# Variants of a minibinder against a Plasmodiidae Fam-a protein

The target was a Fam-a protein from Plasmodiidae.

Target sequence: MYFNNLKDLSIPSYCLAKDLKNEQAKTIIECLPSYLKKKDNNLLINLRVKPNSKNTSIYFNADTEVLNINIQEQPVNNQSNVAIISYFSDILNLKKRDISIVAGLKSRDKVLMVSNISVEDLSNKINQNVE

Starting minibinder: SPEEWAREIVESLKKMYRRLGFLLVMAVIKKLSTEELRMLYDEARKGDDEASKMIARLIRKELRYRAQ

A model of the two together, with the target as the first chain:
């Protein structure tokens, strides 16, 4: 139930927890969006790349809890990585040097490391830009 | 009590919305049972603030989806 999962920082958090004192059995704890993890003074964004799109955009699938990015380029192509960094630089209002791809350089499943932005600001800017 | 639970959960969802936005709230809503959502909808509708309206809207959207 909830209490064991609160200690596992690598799993998208359980926002619901059983309240053992309450017959309704559920309460909400503070948690991060599924695509977001803190690492040191940086934030990590988990992305699923959808190639062959006319326009670059992000969308969130609430059933799978996956943040997707639509791009024209194939994920194995370095141009996809450049496009992703440029897009996030724009929507997060960050310099490109504050954004890097730290995992999945040639994979559909990529991880971005982002510096110099708060969890709240990042989360709200993502929310403002999803389709 | 069911009413106390509903008030507590709606308040938590409102805090989550104000801090992190609607996407996380939507993800939580999808994990709740239809009966729980009906209780939360009735509670969220009592508020006139932006967050209460957003919570109610998201719950209604999910309930409509499940009814298809």
């Amino acid at each position: 139930m909830y209490f064991n999962n609160l200690k596992d920082l690598s799993i998208p958090s359980y926002c619901l927890a059983k309240d053992l004192k309450n017959e309704q059995a559920k309460t909400i704890i503070e948690c991060l969006p599924s695509y977001l993890k803190k690492k040191d003074n940086n934030l990590l964004i988990n992305l699923r790349v959808k190639p062959n799109s006319k326009n670059t955009s992000i969308y969130f699938n609430a059933d799978t809890e996956v943040l997707n990015i639509n791009i024209q380029e194939q994920p194995v192509n370095n141009q996809s990585n450049v496009a992703i960094i440029s897009y996030f630089s724009d929507i997060l209002n960050l310099k490109k040097r504050d954004i890097s791809i730290v995992a999945g350089l040639k994979s559909r499943d990529k991880v971005l490391m982002v510096s110099n932005i708060s969890v709240e600001d990042l989360s709200n800017k993502i929310n403002q830009n999803v389709e | 009590s069911p009413e106390e639970w509903a008030r507590e959960i709606v308040e938590s969802l409102k805090k989550m919305y104000r801090r992190l936005g609607f996407l996380l709230v939507m993800a939580v809503i999808k994990k709740l049972s239809t009966e729980e959502l009906r209780m939360l909808y009735d509670e969220a509708r009592k508020g006139d603030d932006e967050a209460s309206k957003m919570i109610a809207r998201l719950i209604r959207k999910e309930l409509r989806y499940r009814a298809q």

All structures and effects on binding described here were computed, and none has been tested by experiment.

## Round 1: L23S

L23S was predicted to weaken binding severely relative to the starting design, which remained the incumbent. Leu23, in the binder's second helix, had rested against target Phe60, Asn127 and Val130, with a backbone hydrogen bond to Asn127. With serine, the binder could not be placed reliably, probably because a small polar side chain left this largely hydrophobic patch uncovered.

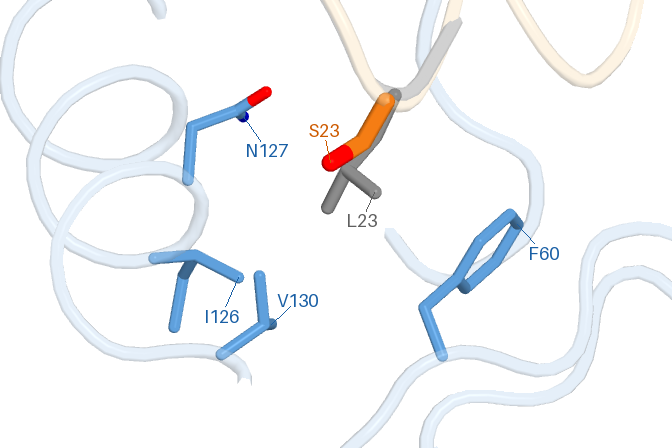
L23S overlaid on the earlier pose, with the old side chain gray, the new one orange, and target Phe60, Ile126, Asn127 and Val130 blue. The close-ups each come from a single predicted structure, whose polar contacts are dashed; the text goes by what most predictions agree on, which may be fewer bonds.

## Round 2: F22S

The neighboring swap F22S scored far below the incumbent. Binder Phe22 had lain against target Asn127 and hydrogen-bonded to it through the backbone, whereas the variant had no dependable binding mode. Serine offers the same backbone groups, so the missing ring was the likelier cause.

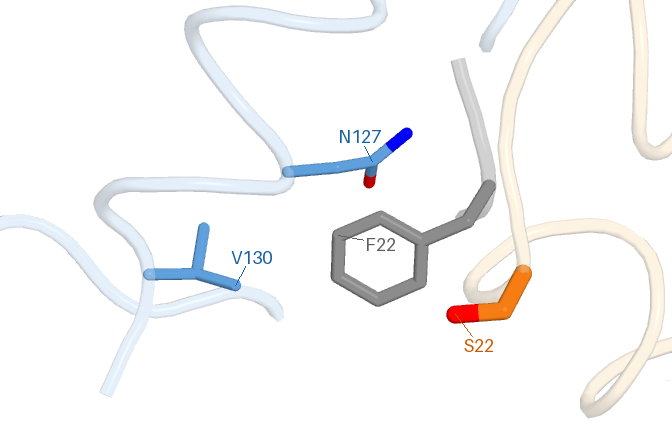
F22S beside target Asn127 and Val130.

## Round 3: F22T

With F22T, the design was much less likely to bind, by the model. Threonine adds a methyl group to serine, yet again no credible complex formed. A short branched side chain apparently could not replace the broad ring next to target Asn127.

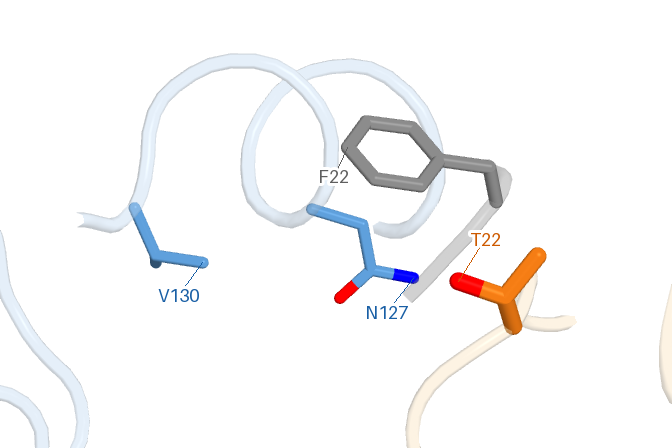
F22T with target Asn127 and Val130.

## Round 4: K15R and A27V

Together, K15R and A27V were predicted to be helpful, and the variant became the incumbent. In the binder's second helix, Ala27 had touched only target Glu65, while Val27 also reached Phe60 and Ala62. The binder shifted, and its Gly21 gained a backbone hydrogen bond to target Asn124.

Neither lysine nor arginine at binder position 15, in the first helix, made a consistent contact at this stage. Better hydrophobic filling by valine was therefore a plausible explanation, although the swaps were not tested separately.

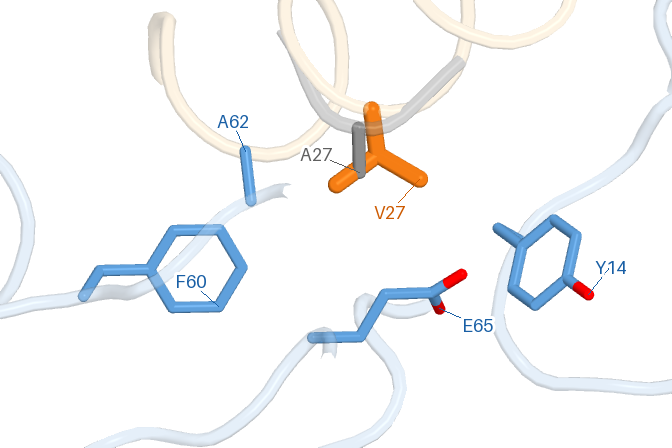
A27V among target Tyr14, Phe60, Ala62 and Glu65.

## Round 5: R19T and E36D

The modelled interaction got weaker with R19T and E36D, and neither was kept. Arg19, late in the binder's first helix, had formed a salt bridge with target Glu120 despite the nearby positive charge of target Lys38. Thr19 retained only the backbone hydrogen bond to target Asn124, and binder Gly21 lost its bond to that residue.

In the binder's third helix, Asp36 grazed the target's N-terminus, where Glu36 had made no lasting contact. The lost salt bridge seemed the likelier cost, but the pairing left this uncertain.

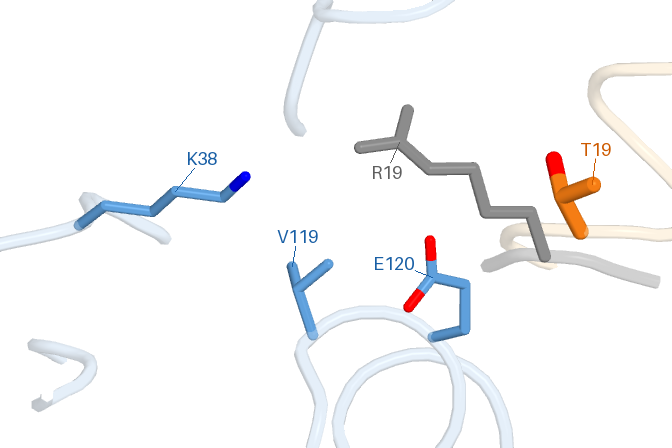
R19T near target Lys38, Val119 and Glu120.

## Round 6: F22H and L23V

Combining F22H with L23V was predicted to be harmful, so the incumbent stood. Both binder positions kept their backbone hydrogen bonds to target Asn127 but no longer reached Val130, though Val23 still met target Phe60. The binder moved, picking up contacts near the target's N-terminus and losing the salt bridge from its Lys30 to target Asp63. A smaller ring and a shorter hydrophobic side chain seemed to preserve the site only in part.

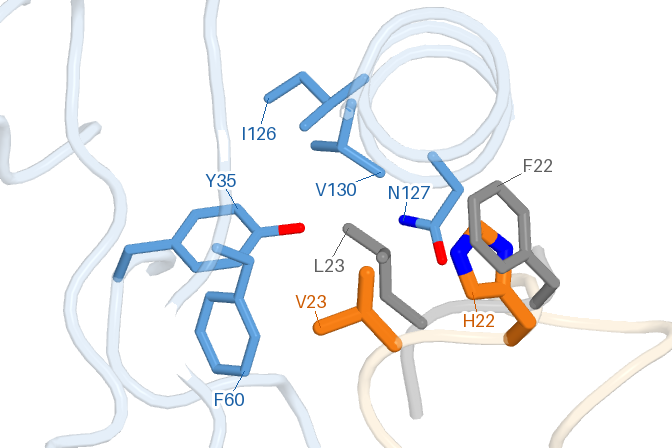
F22H and L23V with target Tyr35, Phe60, Ile126, Asn127 and Val130.

## Round 7: L32F

L32F was predicted to strengthen binding and was carried forward. In the loop after the binder's second helix, Leu32 had no regular partner in the incumbent, and Phe32 only brushed target Ile28.

The larger changes lay in the first helix. As the pose adjusted, binder Trp5 gained a hydrogen bond to target Gln24, while binder Glu8 met target Leu20 and hydrogen-bonded to the backbone of target Lys21. The benefit may have come more from this repositioning than from the ring's own contact.

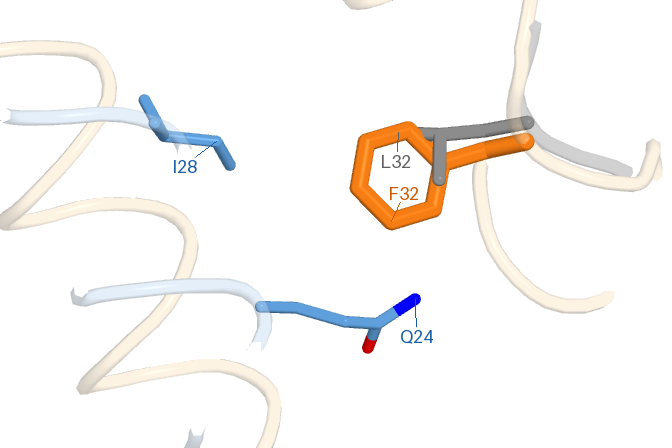
L32F near target Gln24 and Ile28, with the old binder overlaid on the new pose.

## Round 8: R19N

R19N scored far below the new incumbent. Binder Arg19 had leaned on target Glu120 and paired with its charge, and with asparagine the model found no convincing placement. Like threonine, asparagine is short and neutral, which suggested a need for reach and positive charge. The contacts did not explain why it fared worse than the threonine-containing variant.

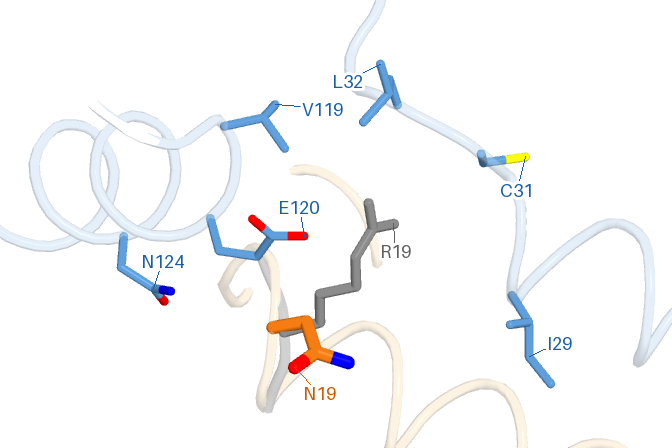
R19N overlaid on the earlier pose, with target residues including Leu32, Val119, Glu120 and Asn124.

## Round 9: L23K

The modelled interaction became much weaker with L23K, which was discarded. No reliable complex remained to replace the contacts of binder Leu23 with target Phe60, Asn127 and Val130. Lysine has the length that serine lacked, but burying its charged tip would be costly, so this site appeared to need nonpolar character as well as size.

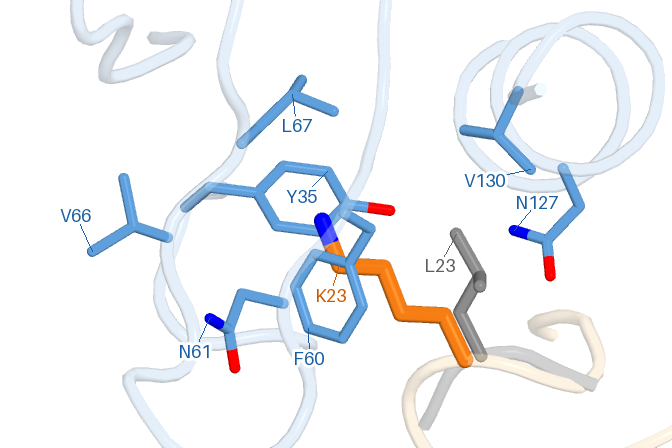
L23K overlaid on the earlier pose, among target residues including Tyr35, Phe60, Asn127 and Val130.

## Round 10: L20F

L20F made the design less likely to bind, by the model, and was not retained. At the end of the binder's first helix, Leu20 had sat against target Leu32, Glu120 and Ser123, with backbone hydrogen bonds to Ser123 and Asn127. Phenylalanine kept all of these and extended to target Pro33 and Val119.

The binder shifted, however, and its Trp5 and Glu8 lost the interactions gained in round 7. Even with a new salt bridge from binder Arg19 to target Glu30, accommodating the larger ring seemed to cost more than it returned.

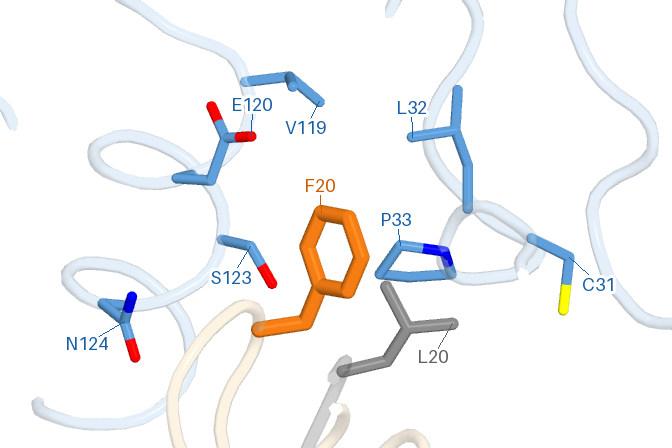
L20F among target Leu32, Pro33, Val119, Glu120 and Ser123.

## Round 11: L24V

The swap L24V was predicted to weaken binding, leaving the incumbent in place. Leu24, in the binder's second helix, had spanned target Cys31, Leu32 and Pro33. The shorter valine missed target Leu32, and the pose changed at the expense of the hydrogen bonds from binder Trp5 and Glu8. Leucine's extra reach probably helped to seat the helix.

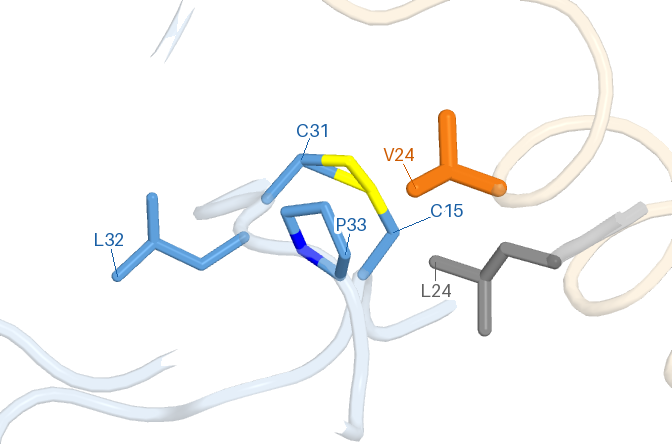
L24V beside target Cys15, Cys31, Leu32 and Pro33.

## Round 12: V27L

V27L was predicted to be very harmful and was dropped. Like binder Val27, leucine touched target Phe60 and Glu65, but it exchanged Ala62 for Pro33. The binder settled differently, gaining some hydrophobic contacts while its Trp5 and Glu8 lost their hydrogen bonds. Set beside round 4, this suggested a shallow site with room for valine, where a longer side chain displaced the binder.

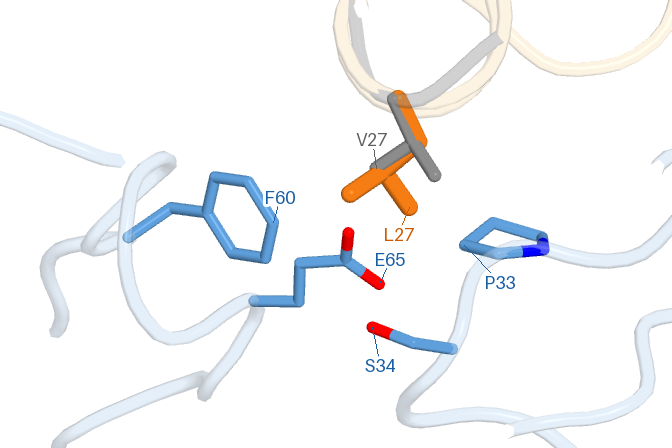
V27L with target Pro33, Ser34, Phe60 and Glu65, the old binder overlaid on the new pose.

## Round 13: R15M and V27K

The pair R15M and V27K scored far below the incumbent. By this stage binder Arg15 formed a salt bridge with target Asp19 and lay against target Ile29, while binder Val27 still covered target Phe60, Ala62 and Glu65. The variant yielded no trustworthy pose. Methionine cannot form the salt bridge, and lysine brought length and charge to an apparently tight site, so either swap could have been responsible.

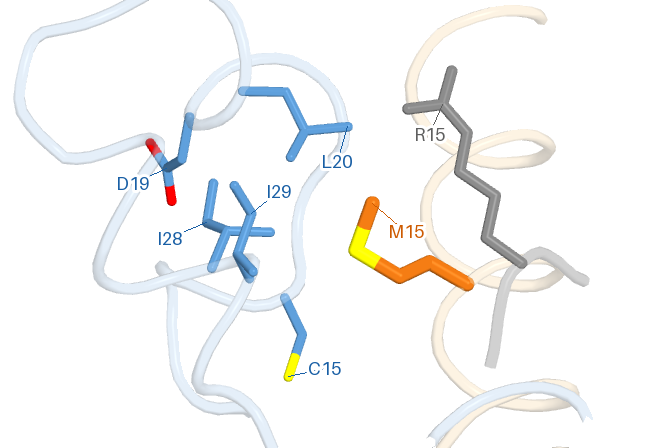
R15M near target Cys15, Asp19, Leu20, Ile28 and Ile29.

## Round 14: L13S and R15H

With L13S and R15H, both in the binder's first helix, the modelled interaction got weaker and the incumbent was unchanged. Ser13 gave up leucine's contact with target Ile28. His15, shorter than arginine and mostly uncharged, still touched target Ile29 but made no salt bridge to Asp19. The pose also moved, breaking the hydrogen bonds of binder Trp5 and Glu8. Each swap removed an interaction, and their shares could not be separated.

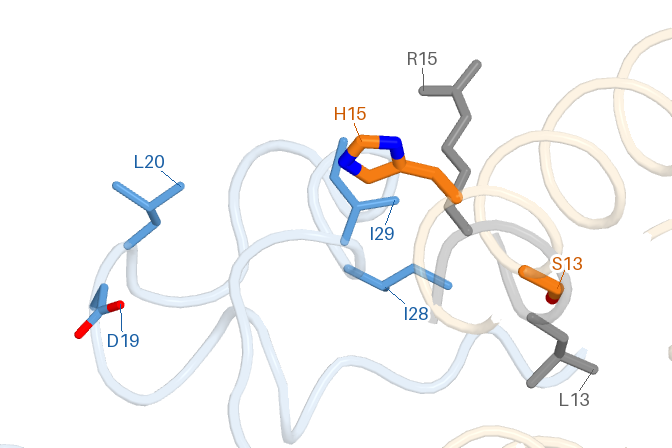
L13S and R15H with target Asp19, Leu20, Ile28 and Ile29.

## Round 15: L13V

On its own, L13V scored below the incumbent. Although hydrophobic, valine lost the contact with target Ile28 just as serine had. In the altered pose binder Arg19 gained a salt bridge to target Glu30, but binder Trp5 and Glu8 again lost their hydrogen bonds. Position 13 thus seemed to depend on leucine's length, and perhaps on its greater tendency to form a helix.

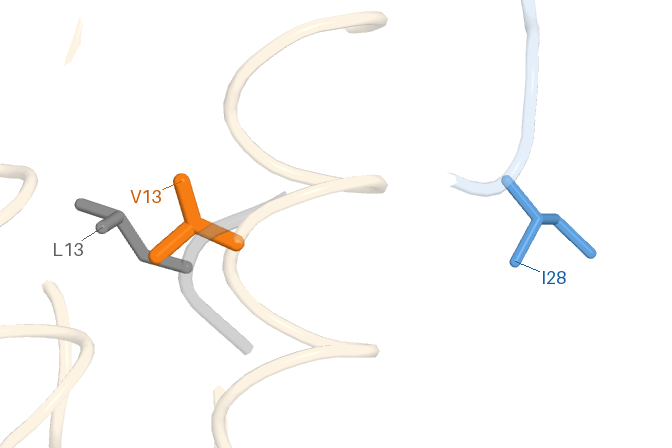
L13V next to target Ile28.

## Round 16: S12A

S12A made the design more likely to bind, by the model, and entered the incumbent. In the binder's first helix, Ala12 faced target Ala25, Ile28 and Ile29, as Ser12 had, so no new contact explained the gain. Alanine may have helped by removing a hydroxyl group from nonpolar surroundings, where it would shed water without finding a good partner. Alanine also generally stabilizes helices better than serine does.

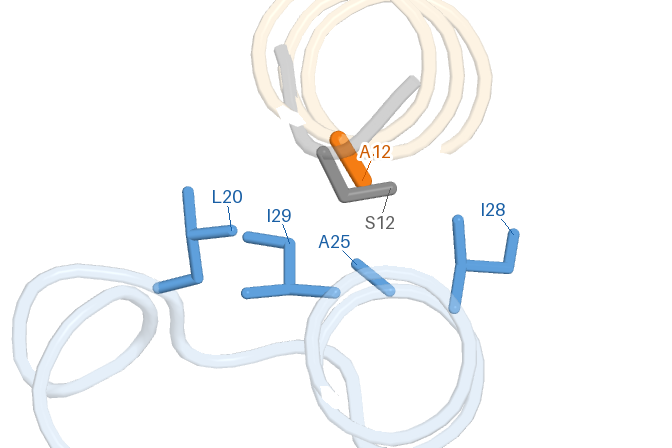
S12A among target Leu20, Ala25, Ile28 and Ile29.

## Round 17: R19E and L23M

R19E with L23M was predicted to weaken binding greatly, and both were rejected. The model could not settle on a bound arrangement. Glutamate at binder position 19 would face target Glu120 with a like charge, replacing a salt bridge with probable repulsion. Methionine was a milder change for the patch around target Phe60 and Val130, but its own effect remained unknown.

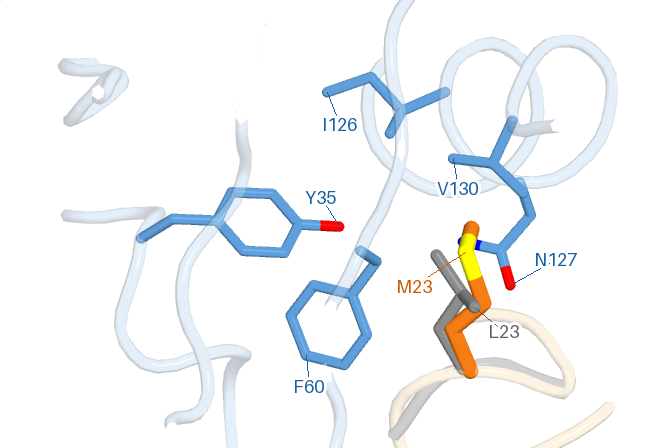
L23M overlaid on the earlier pose, with target Tyr35, Phe60, Ile126, Asn127 and Val130.

## Round 18: F32R

F32R was predicted to be harmless but no improvement, so phenylalanine stayed. Binder Phe32 had by now come to rest on target Ile28, whereas Arg32 only skimmed target Gln24. Binder Leu20 also lost its contact with target Glu120. Similar outcomes from such different side chains suggested that this loop position did not specifically require an aromatic ring.

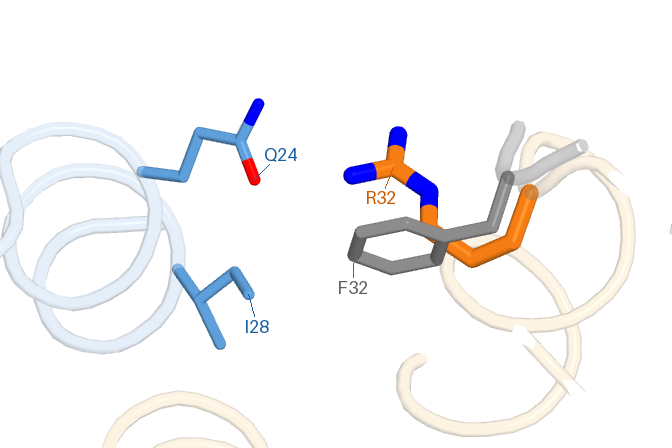
F32R near target Gln24 and Ile28.

## Round 19: W5E and L20F

The variant carrying W5E and L20F scored below the incumbent. Binder Glu5 hydrogen-bonded to target Asn22 in place of tryptophan's bond to Gln24, and binder Ile9 came away from target Gln24 and Ile28. Binder Phe20 again added contacts with target Pro33 and Val119. Because L20F alone had already been predicted to be harmful, this round said little about W5E itself.

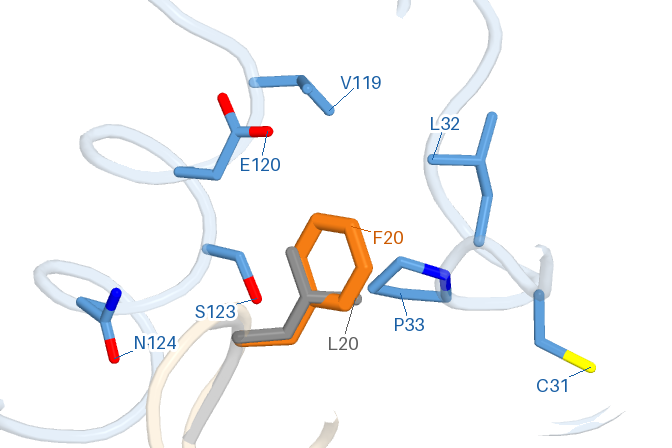
L20F with target Cys31, Leu32, Pro33, Val119, Glu120 and Ser123.

## The design with S12A, K15R, A27V and L32F

The best design was the incumbent from round 16, carrying S12A, K15R, A27V and L32F. It scored far above the starting design, and its interface was predicted with confidence.

Final sequence: SPEEWAREIVEALKRMYRRLGFLLVMVVIKKFSTEELRMLYDEARKGDDEASKMIARLIRKELRYRAQ

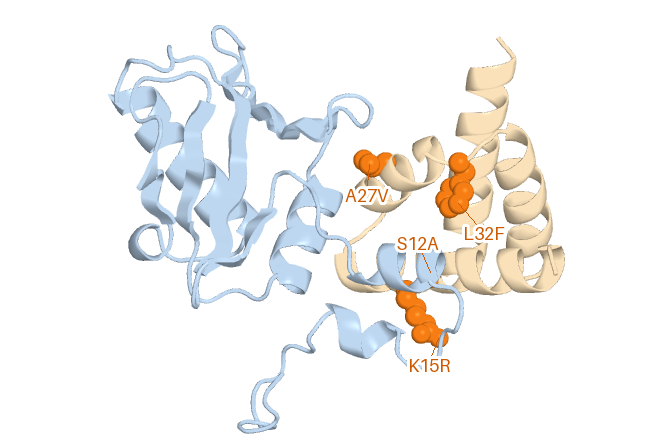
The final complex, with the target pale blue, the binder pale orange and the side chains changed by S12A, K15R, A27V and L32F as orange spheres.

## What the predictions favor

The predictions centered the interface on the turn between the binder's first two helices. They favored a long, positive arginine at binder position 19 for target Glu120, phenylalanine at 22 against target Asn127 and Val130, and leucine at 23 on the patch around target Phe60. Backbone hydrogen bonds tied this stretch to target Ser123, Asn124 and Asn127. Beside it, hydrophobic size mattered, with leucine preferred at binder positions 20 and 24 and compact valine at 27.

Along the first helix, the model preferred alanine at 12 and leucine at 13 against the nonpolar surface around target Ile28. The best design also paired binder Arg15, Lys30 and Lys31 with target Asp19, Asp63 and Glu65, respectively, and kept hydrogen bonds from binder Trp5 and Glu8, although none of these was tested in isolation. Binder position 32 accepted phenylalanine or arginine.

The binder changes to avoid, by these predictions, were short polar residues at 19, 22 or 23, a charge at 23, shorter side chains at 13 or 24, and bulkier ones at 20 or 27. Extra local contacts did not pay when they came with a shift that loosened the first helix's hold on the target.